A tryptophan in a short loop, between a helix and a strand, is the landmark of this site on a stress responsive alpha/beta barrel protein from Sphingobacteriaceae. Nearby runs a helical stretch rich in aspartate and glutamate. Facing it is a 65-residue minibinder, edited by a script. All structures and binding effects here come from computation, not measurement.

Target: MNKELLHSVLFWLDPALPAEEVENFKGFFEELEKIPTVKKLQFGRAASTGERAVVDNSFTYSMVATFASLEDHDSYQEDDLHHRAIEKYSKYWTKVVVHDMLVI

Starting binder: GYSAQFYYLAYLARRMLARLRAKRAAGDDGDDDDERTRRAKRNLYRIYKKFPAIFTDDDLEFLNQ

Predicted structure:
Amino acid sequence: MNKELLHSVLFWLDPALPAEEVENFKGFFEELEKIPTVKKLQFGRAASTGERAVVDNSFTYSMVATFASLEDHDSYQEDDLHHRAIEKYSKYWTKVVVHDMLVI
Amino acid sequence: GYSAQFYYLAYLARRMLARLRAKRAAGDDGDDDDERTRRAKRNLYRIYKKFPAIFTDDDLEFLNQ
Repeated sequence: MNKELLHSVLFWLDPALPAEEVENFKGFFEELEKIPTVKKLQFGRAASTGERAVVDNSFTYSMVATFASLEDHDSYQEDDLHHRAIEKYSKYWTKVVVHDMLVI
Repeated sequence: GYSAQFYYLAYLARRMLARLRAKRAAGDDGDDDDERTRRAKRNLYRIYKKFPAIFTDDDLEFLNQ
């Protein structure tokens, strides 16, 4: 039985970027959701849920992508759209943190 | 140090190279017209042009076979 994989990524962008360029970065996620093996993709900014020791709101964008299997995630990473999106948008990254969760 | 872009592209290159090496080791290298293989090699070349330091001499030798 194939277990789904949730691919969770936090992005920090260059703090010197104008607000318009930060907004334009959402195009990265809009390209990624076109990739055939992406079952579901959601992205957004940090929510204003309050400041607490356990809350990390320092990221610029958060993304969660769902894949039907590890193989589908590998196919996504190798997709030309994935590489082209990275080529176009990744120069703005200052930090990226990935958590991959195998759904139980 | 290296940028977040460099480290992420290095990670992608390592995974693509590992898959291609495993395929050749399994004797599937006679299927060189495989679209997935051609795509991986094209993307590895793009990464190499931007960050040659990601690739070892062994990687380059492997890709030239």

The binder's first helix reaches from the target's Trp93 past His82 and Gln77, while its second presents arginines to the target's Glu78 and Asp80.

Q: What does Leu9Tyr do in the binder's first helix?

A: The design ranks about the same. Leucine only grazes the target's Ile86, whereas tyrosine rests against it and hydrogen bonds to the backbone of Glu87. Other contacts with the target's His82 and His83 disappear, perhaps cancelling the gain. The starting design stays.

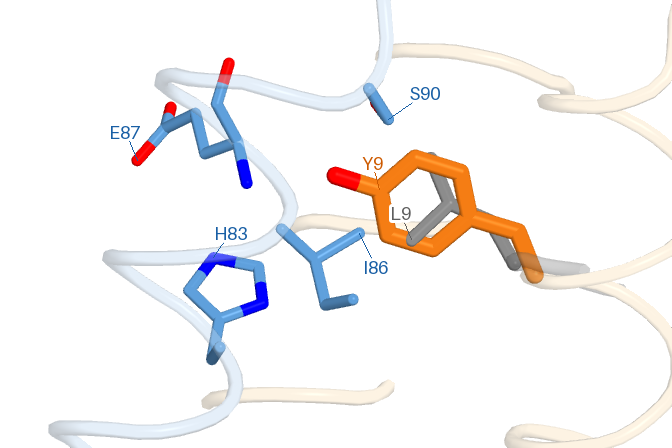
Leu9Tyr near the target's Ile86 and Glu87, with the old side chain gray, the new one orange and target residues blue. Here and below, any dashes link polar atoms that lie close in one sampled model; the text counts only contacts that most of the models share.

Q: How do Tyr8Arg and Arg19Lys fare together?

A: They rank far worse, with no reliable placement on the target. Tyr8 had nestled against the target's His82, Ile86 and Trp93, and Arg19 had formed a salt bridge with Glu78. Burying a charge in that largely nonpolar patch looks costly, but either replacement could contribute.

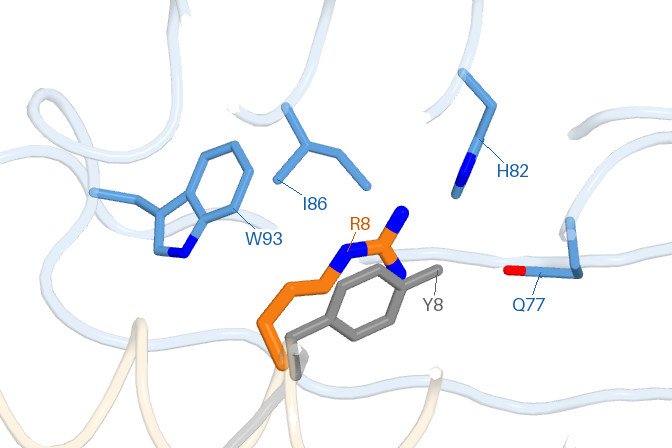
Tyr8Arg with the target's His82, Ile86 and Trp93.

Q: What about Ala4Ile with Arg19Tyr?

A: This pair is inferior by the score, and its position on the target is uncertain. Isoleucine adds bulk where alanine meets the target's Trp93, while tyrosine lacks the charge that paired with Glu78. Their effects cannot be separated here.

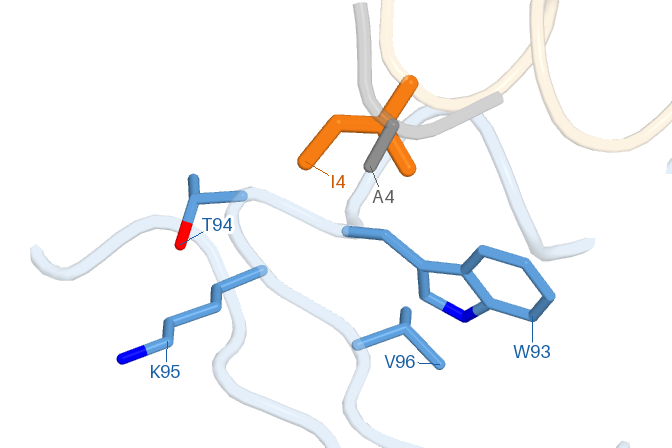
Ala4Ile beside the target's Trp93, Thr94 and Lys95.

Q: What happens with Tyr8His?

A: It is predicted to diminish binding sharply, and no dependable complex emerges. Histidine keeps a ring but is smaller and more polar. The target's His82, Ile86 and Trp93 seem to need a broad, uncharged aromatic surface.

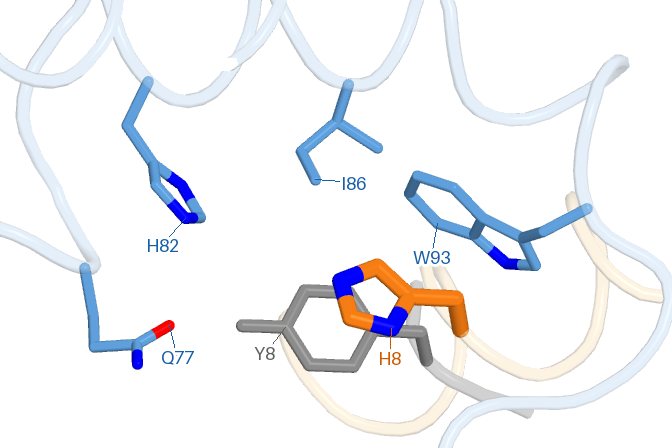
Tyr8His among the target's His82, Ile86 and Trp93.

Q: How does the second helix take Arg36Leu and Arg39Asn?

A: The design ranks worse and cannot be placed with confidence. The arginines had formed salt bridges with the target's Glu78 and Asp80, respectively. Losing positive charge opposite this acidic stretch is a plausible cause, though neither replacement is isolated.

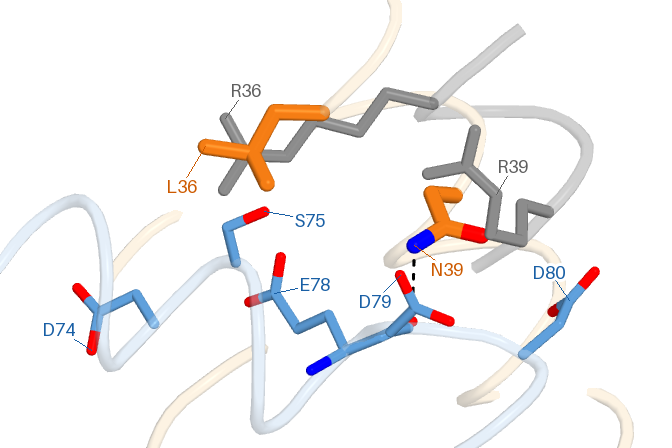
Arg36Leu and Arg39Asn facing the target's Glu78 and Asp80.

Q: What comes of Tyr7Glu and Ala22Arg?

A: The modelled interface improves greatly, making this the best design so far, and both replacements carry forward. Neither original residue has a stable target contact, nor does Glu7, while Arg22 just brushes the target's Asp74. Elsewhere, the binder's Gly1 gains a backbone hydrogen bond with Trp93, Ala4 meets Thr94 and Tyr8 reaches Val98, although Leu12 leaves His83. The helix may sit more snugly, but the credit belongs to the pair.

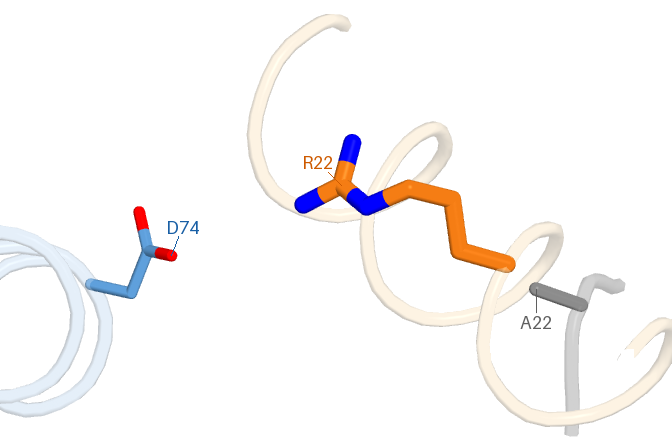
Ala22Arg near the target's Asp74.

Q: What is the effect of Tyr11His?

A: It is far inferior by the score, with no trustworthy binding position. Tyr11 lies against the target's Gln77 and hydrogen bonds to both Gln77 and Asp100. Histidine can form hydrogen bonds too, but probably lacks the reach.

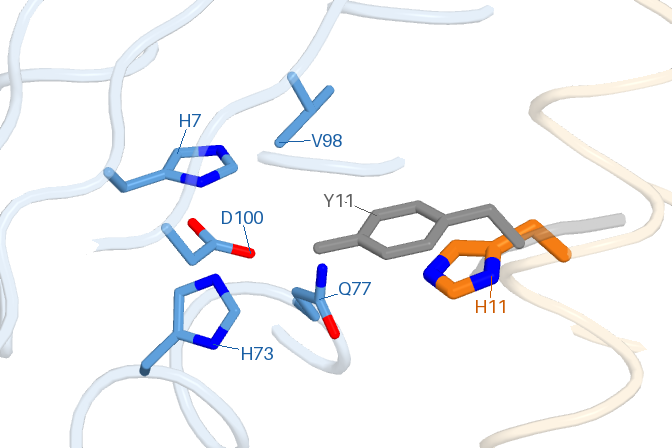
Tyr11His with the target's Gln77 and Asp100.

Q: How does Arg36Asn compare?

A: The modelled interface deteriorates severely. In the best design so far, Arg36 forms salt bridges with the target's Glu71 and Glu78 and leans on Ser75. Short, neutral asparagine keeps no lasting contact, suggesting that length and charge matter here.

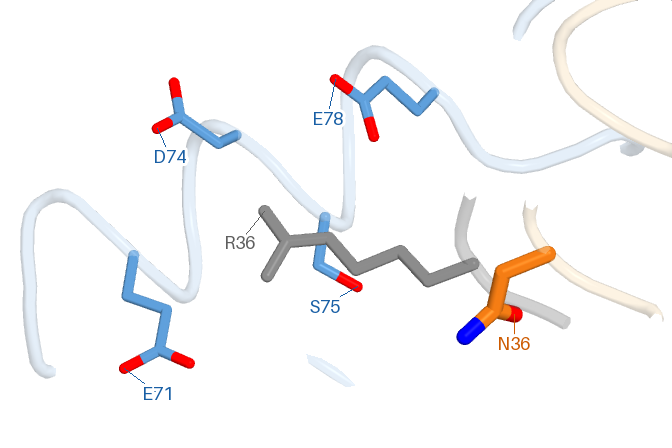
Arg36Asn opposite the target's Glu71, Ser75 and Glu78.

Q: Where does Asn43Arg land?

A: It ranks worse. Asn43, in the second helix, hydrogen bonds to the target's Asp80 and the backbone of Glu78, and touches His83. Arginine keeps those partners, forms a salt bridge with Asp80 and adds Asp79. However, the binder's Tyr11 shifts from Gln77 toward His7 and Val98, and Met16 loses His83. The larger side chain may gain its contacts by disturbing the overall fit.

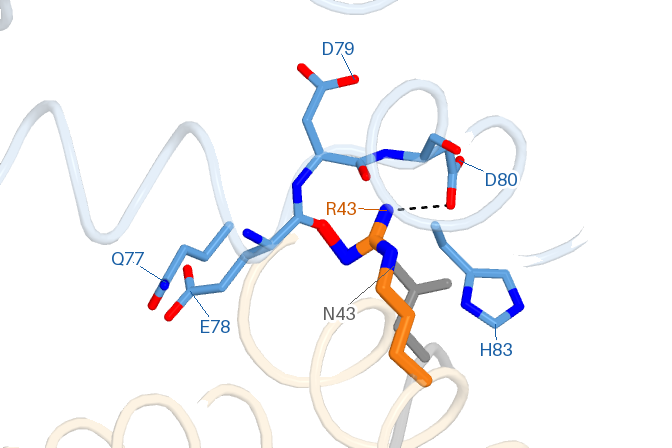
Asn43Arg beside the target's Glu78, Asp79, Asp80 and His83.

Q: And Arg36Lys together with Arg42Ser?

A: These are predicted to diminish binding greatly, and the model settles on no convincing arrangement. Lysine keeps the charge but lacks arginine's broad tip for engaging the target's Glu71 and Glu78. Serine cannot reproduce Arg42's salt bridge with Asp80. Either loss could be responsible.

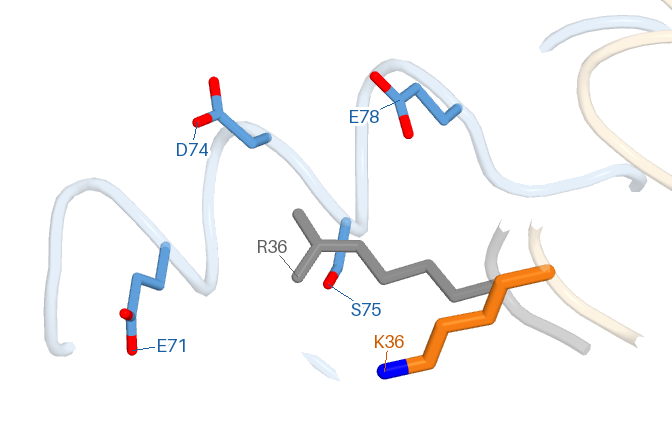
Arg36Lys with the target's Glu71 and Glu78.

Q: What does Gly1Thr do at the binder's tip?

A: The ranking is essentially unchanged, so glycine stays. Its backbone hydrogen bond with the target's Trp93 goes, and threonine finds no regular partner. That terminal bond appears dispensable.

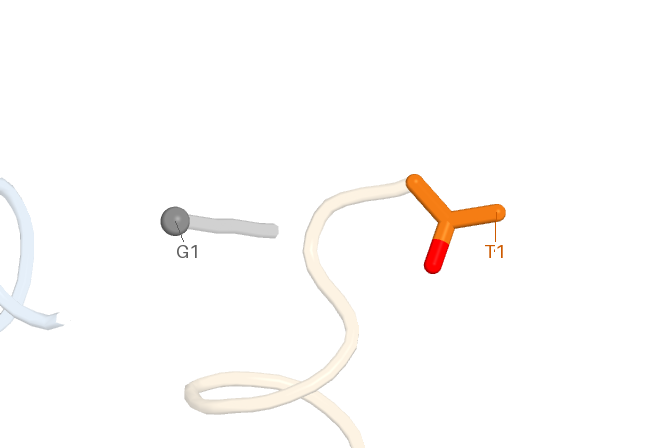
Gly1Thr, with the old binder laid onto the new pose and no target residue close enough to draw.

Q: How does Arg46Ala turn out?

A: It is inferior by the score. Arg46, in the second helix, pairs with the target's Asp80 but sits near the like-charged Arg84. Alanine removes both attraction and repulsion, and only skims His83. The binder's Asn43 also loses its hydrogen bond to Asp80, and Met16 parts from His83. On balance, the salt bridge seems worth the nearby repulsion.

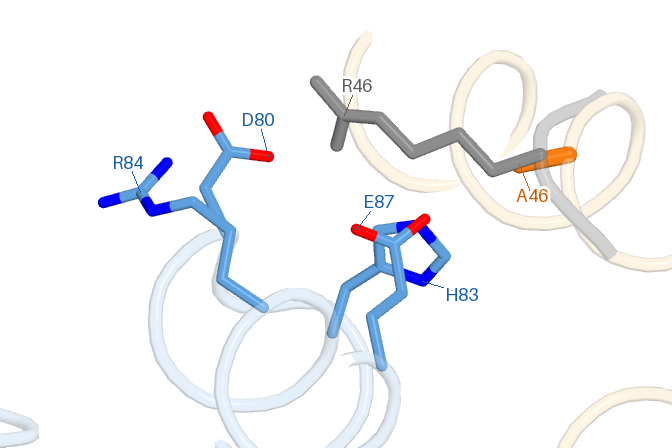
Arg46Ala near the target's Asp80, His83 and Arg84.

Q: What does Ala4Ile do on its own?

A: It ranks far worse, leaving the binder's placement unresolved. Alanine fits against the target's Trp93, Thr94 and Lys95, where a branched side chain probably has no room. Crowding could also have contributed when this replacement accompanied Arg19Tyr.

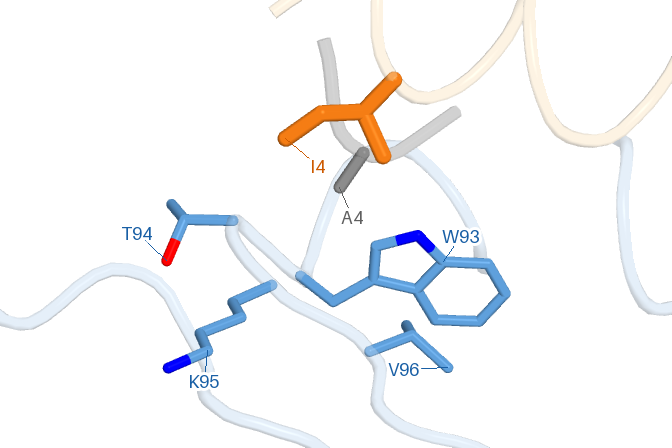
Ala4Ile against the target's Trp93, Thr94 and Lys95.

Q: What follows from Arg42Lys and Arg46Asn?

A: The modelled interface deteriorates. Both arginines had formed salt bridges with the target's Asp80. Now Lys42 hardly reaches it, and Asn46 instead touches and hydrogen bonds to His83. The binder's Asn43 loses its bond to Asp80, while Tyr11 and Met16 lose some packing. The pair seems to loosen the network around that aspartate.

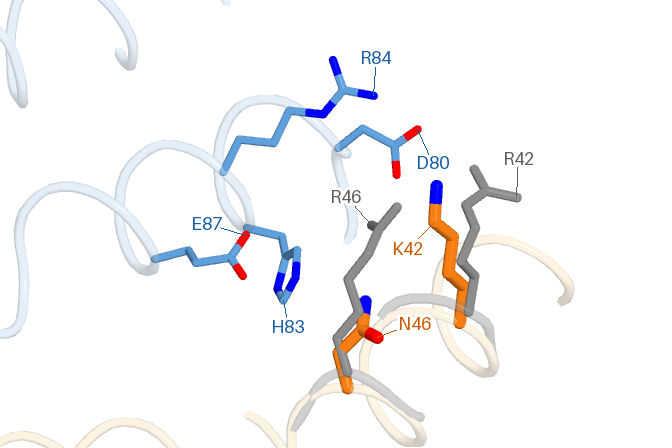
Arg42Lys and Arg46Asn near the target's Asp80 and His83.

Q: How does Arg36Thr fare?

A: A large drop in binding is predicted. The salt bridges with the target's Glu71 and Glu78 give way to a glancing contact with Glu78. In the first helix, Tyr8 loses the target's Val98, and Tyr11 and Arg15 lose hydrogen bonds to Asp100 and His73. Arg36 may therefore help position the whole binder.

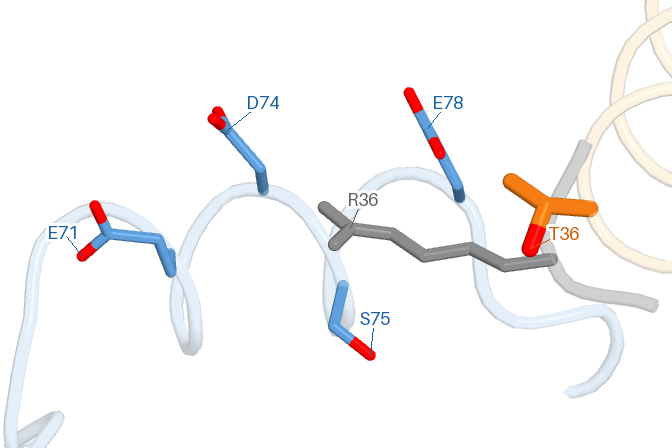
Arg36Thr facing the target's Glu71 and Glu78.

Q: What happens with Tyr11Met?

A: The design is markedly inferior by the score, and its docking is uncertain. Methionine offers flexible bulk but no hydroxyl for the target's Gln77 and Asp100. Taken with the histidine result, this suggests a need for both tyrosine's reach and its polar tip.

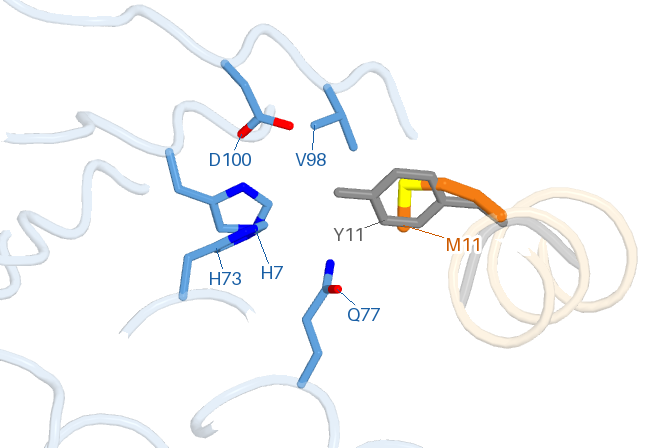
Tyr11Met near the target's Gln77 and Asp100.

Q: What does Arg14Glu do in the first helix?

A: It ranks better and is kept in the best design so far. Neither side chain has a persistent target contact, so the interface contacts do not explain the gain. An effect on the binder's own charge balance or helix stability is possible.

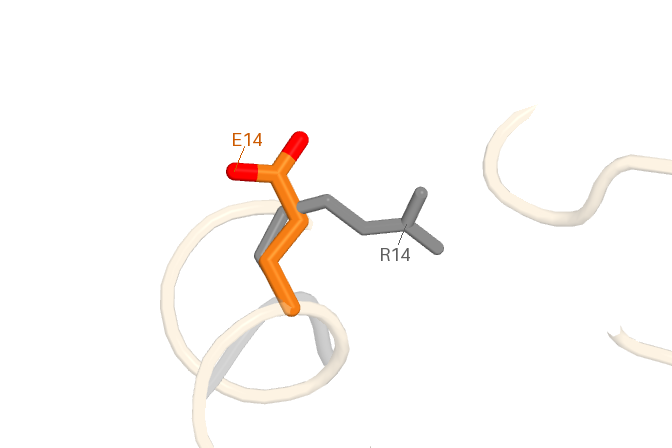
Arg14Glu, with no target residue close enough to draw.

Q: How do Tyr8His and Tyr11Ala do in combination?

A: They rank far worse, without a credible bound arrangement. By now Tyr8 hydrogen bonds to the target's His82 and sits among Ile86, Trp93, Val96 and Val98. Tyr11 touches Val98 and bonds to Gln77 and Asp100. Shrinking both likely hollows out the interface, though Tyr8His was already damaging alone.

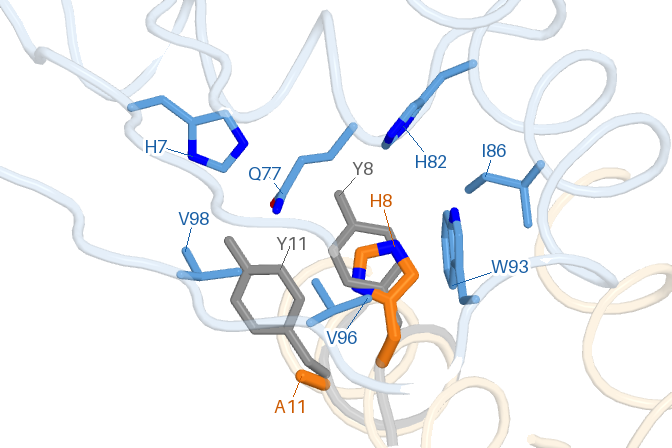
Tyr8His and Tyr11Ala laid onto the earlier design's pose, with the target's Gln77, His82, Trp93, Val98 and Asp100.

Q: What is the result of Arg15Asn?

A: It is predicted to boost binding, and it is kept. Arg15 had a salt bridge with the target's Asp74, a hydrogen bond to His73 and contact with Gln77. Asparagine gives up Asp74 and His73 but hydrogen bonds to Gln77 while resting against it. A compact polar group may fit better here, and the binder's Arg22 pairs with Asp74 in the resulting model.

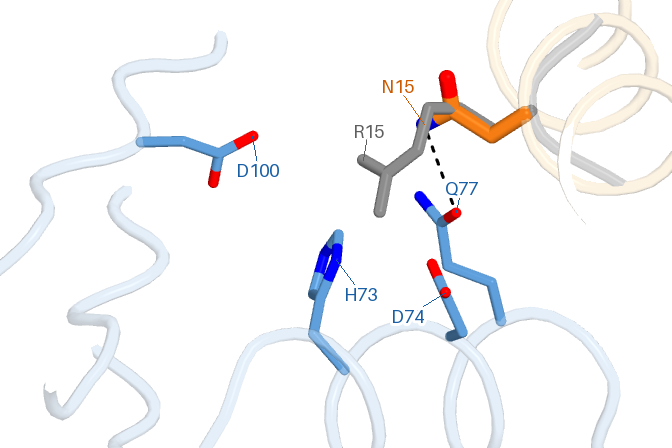
Arg15Asn among the target's His73, Asp74 and Gln77.

That design is the best overall. Carrying Tyr7Glu, Arg14Glu, Arg15Asn and Ala22Arg, it ranks far better than the start, with a confidently predicted interface.

Final binder: GYSAQFEYLAYLAENMLARLRRKRAAGDDGDDDDERTRRAKRNLYRIYKKFPAIFTDDDLEFLNQ

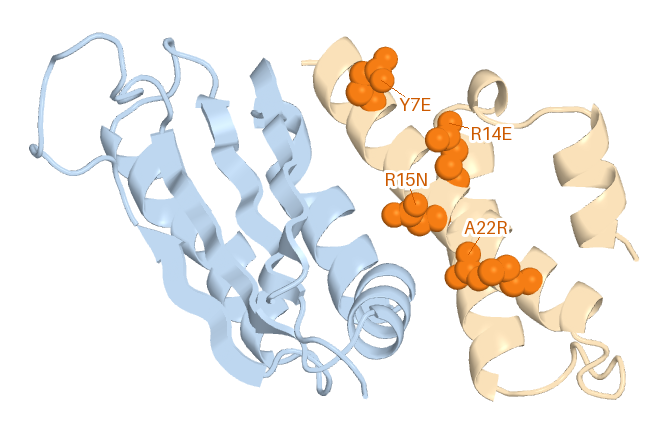
The final complex, with the target pale blue, the binder pale orange and side chains that differ from the start as orange spheres.

For this target, the predictions favor a first helix with small alanine at position 4 against the target's Trp93, tyrosine at 8 in the patch around His82 and Ile86, and tyrosine at 11 reaching Gln77 and Asp100. Asparagine at 15 suits Gln77. Glutamate is favored at 14, away from the interface, as is glutamate at 7 combined with arginine at 22.

On the second helix, they favor arginine at 36 for the target's Glu71 and Glu78, and arginine at 46 with a compact asparagine at 43 for Asp80. The arginines at binder positions 19, 39 and 42 also face acidic residues, but were only replaced in pairs, so their individual value is less certain. The changes the predictions disfavor are added bulk at 4 or 43, loss of tyrosine at 8 or 11, and short neutral side chains at 36 or 46.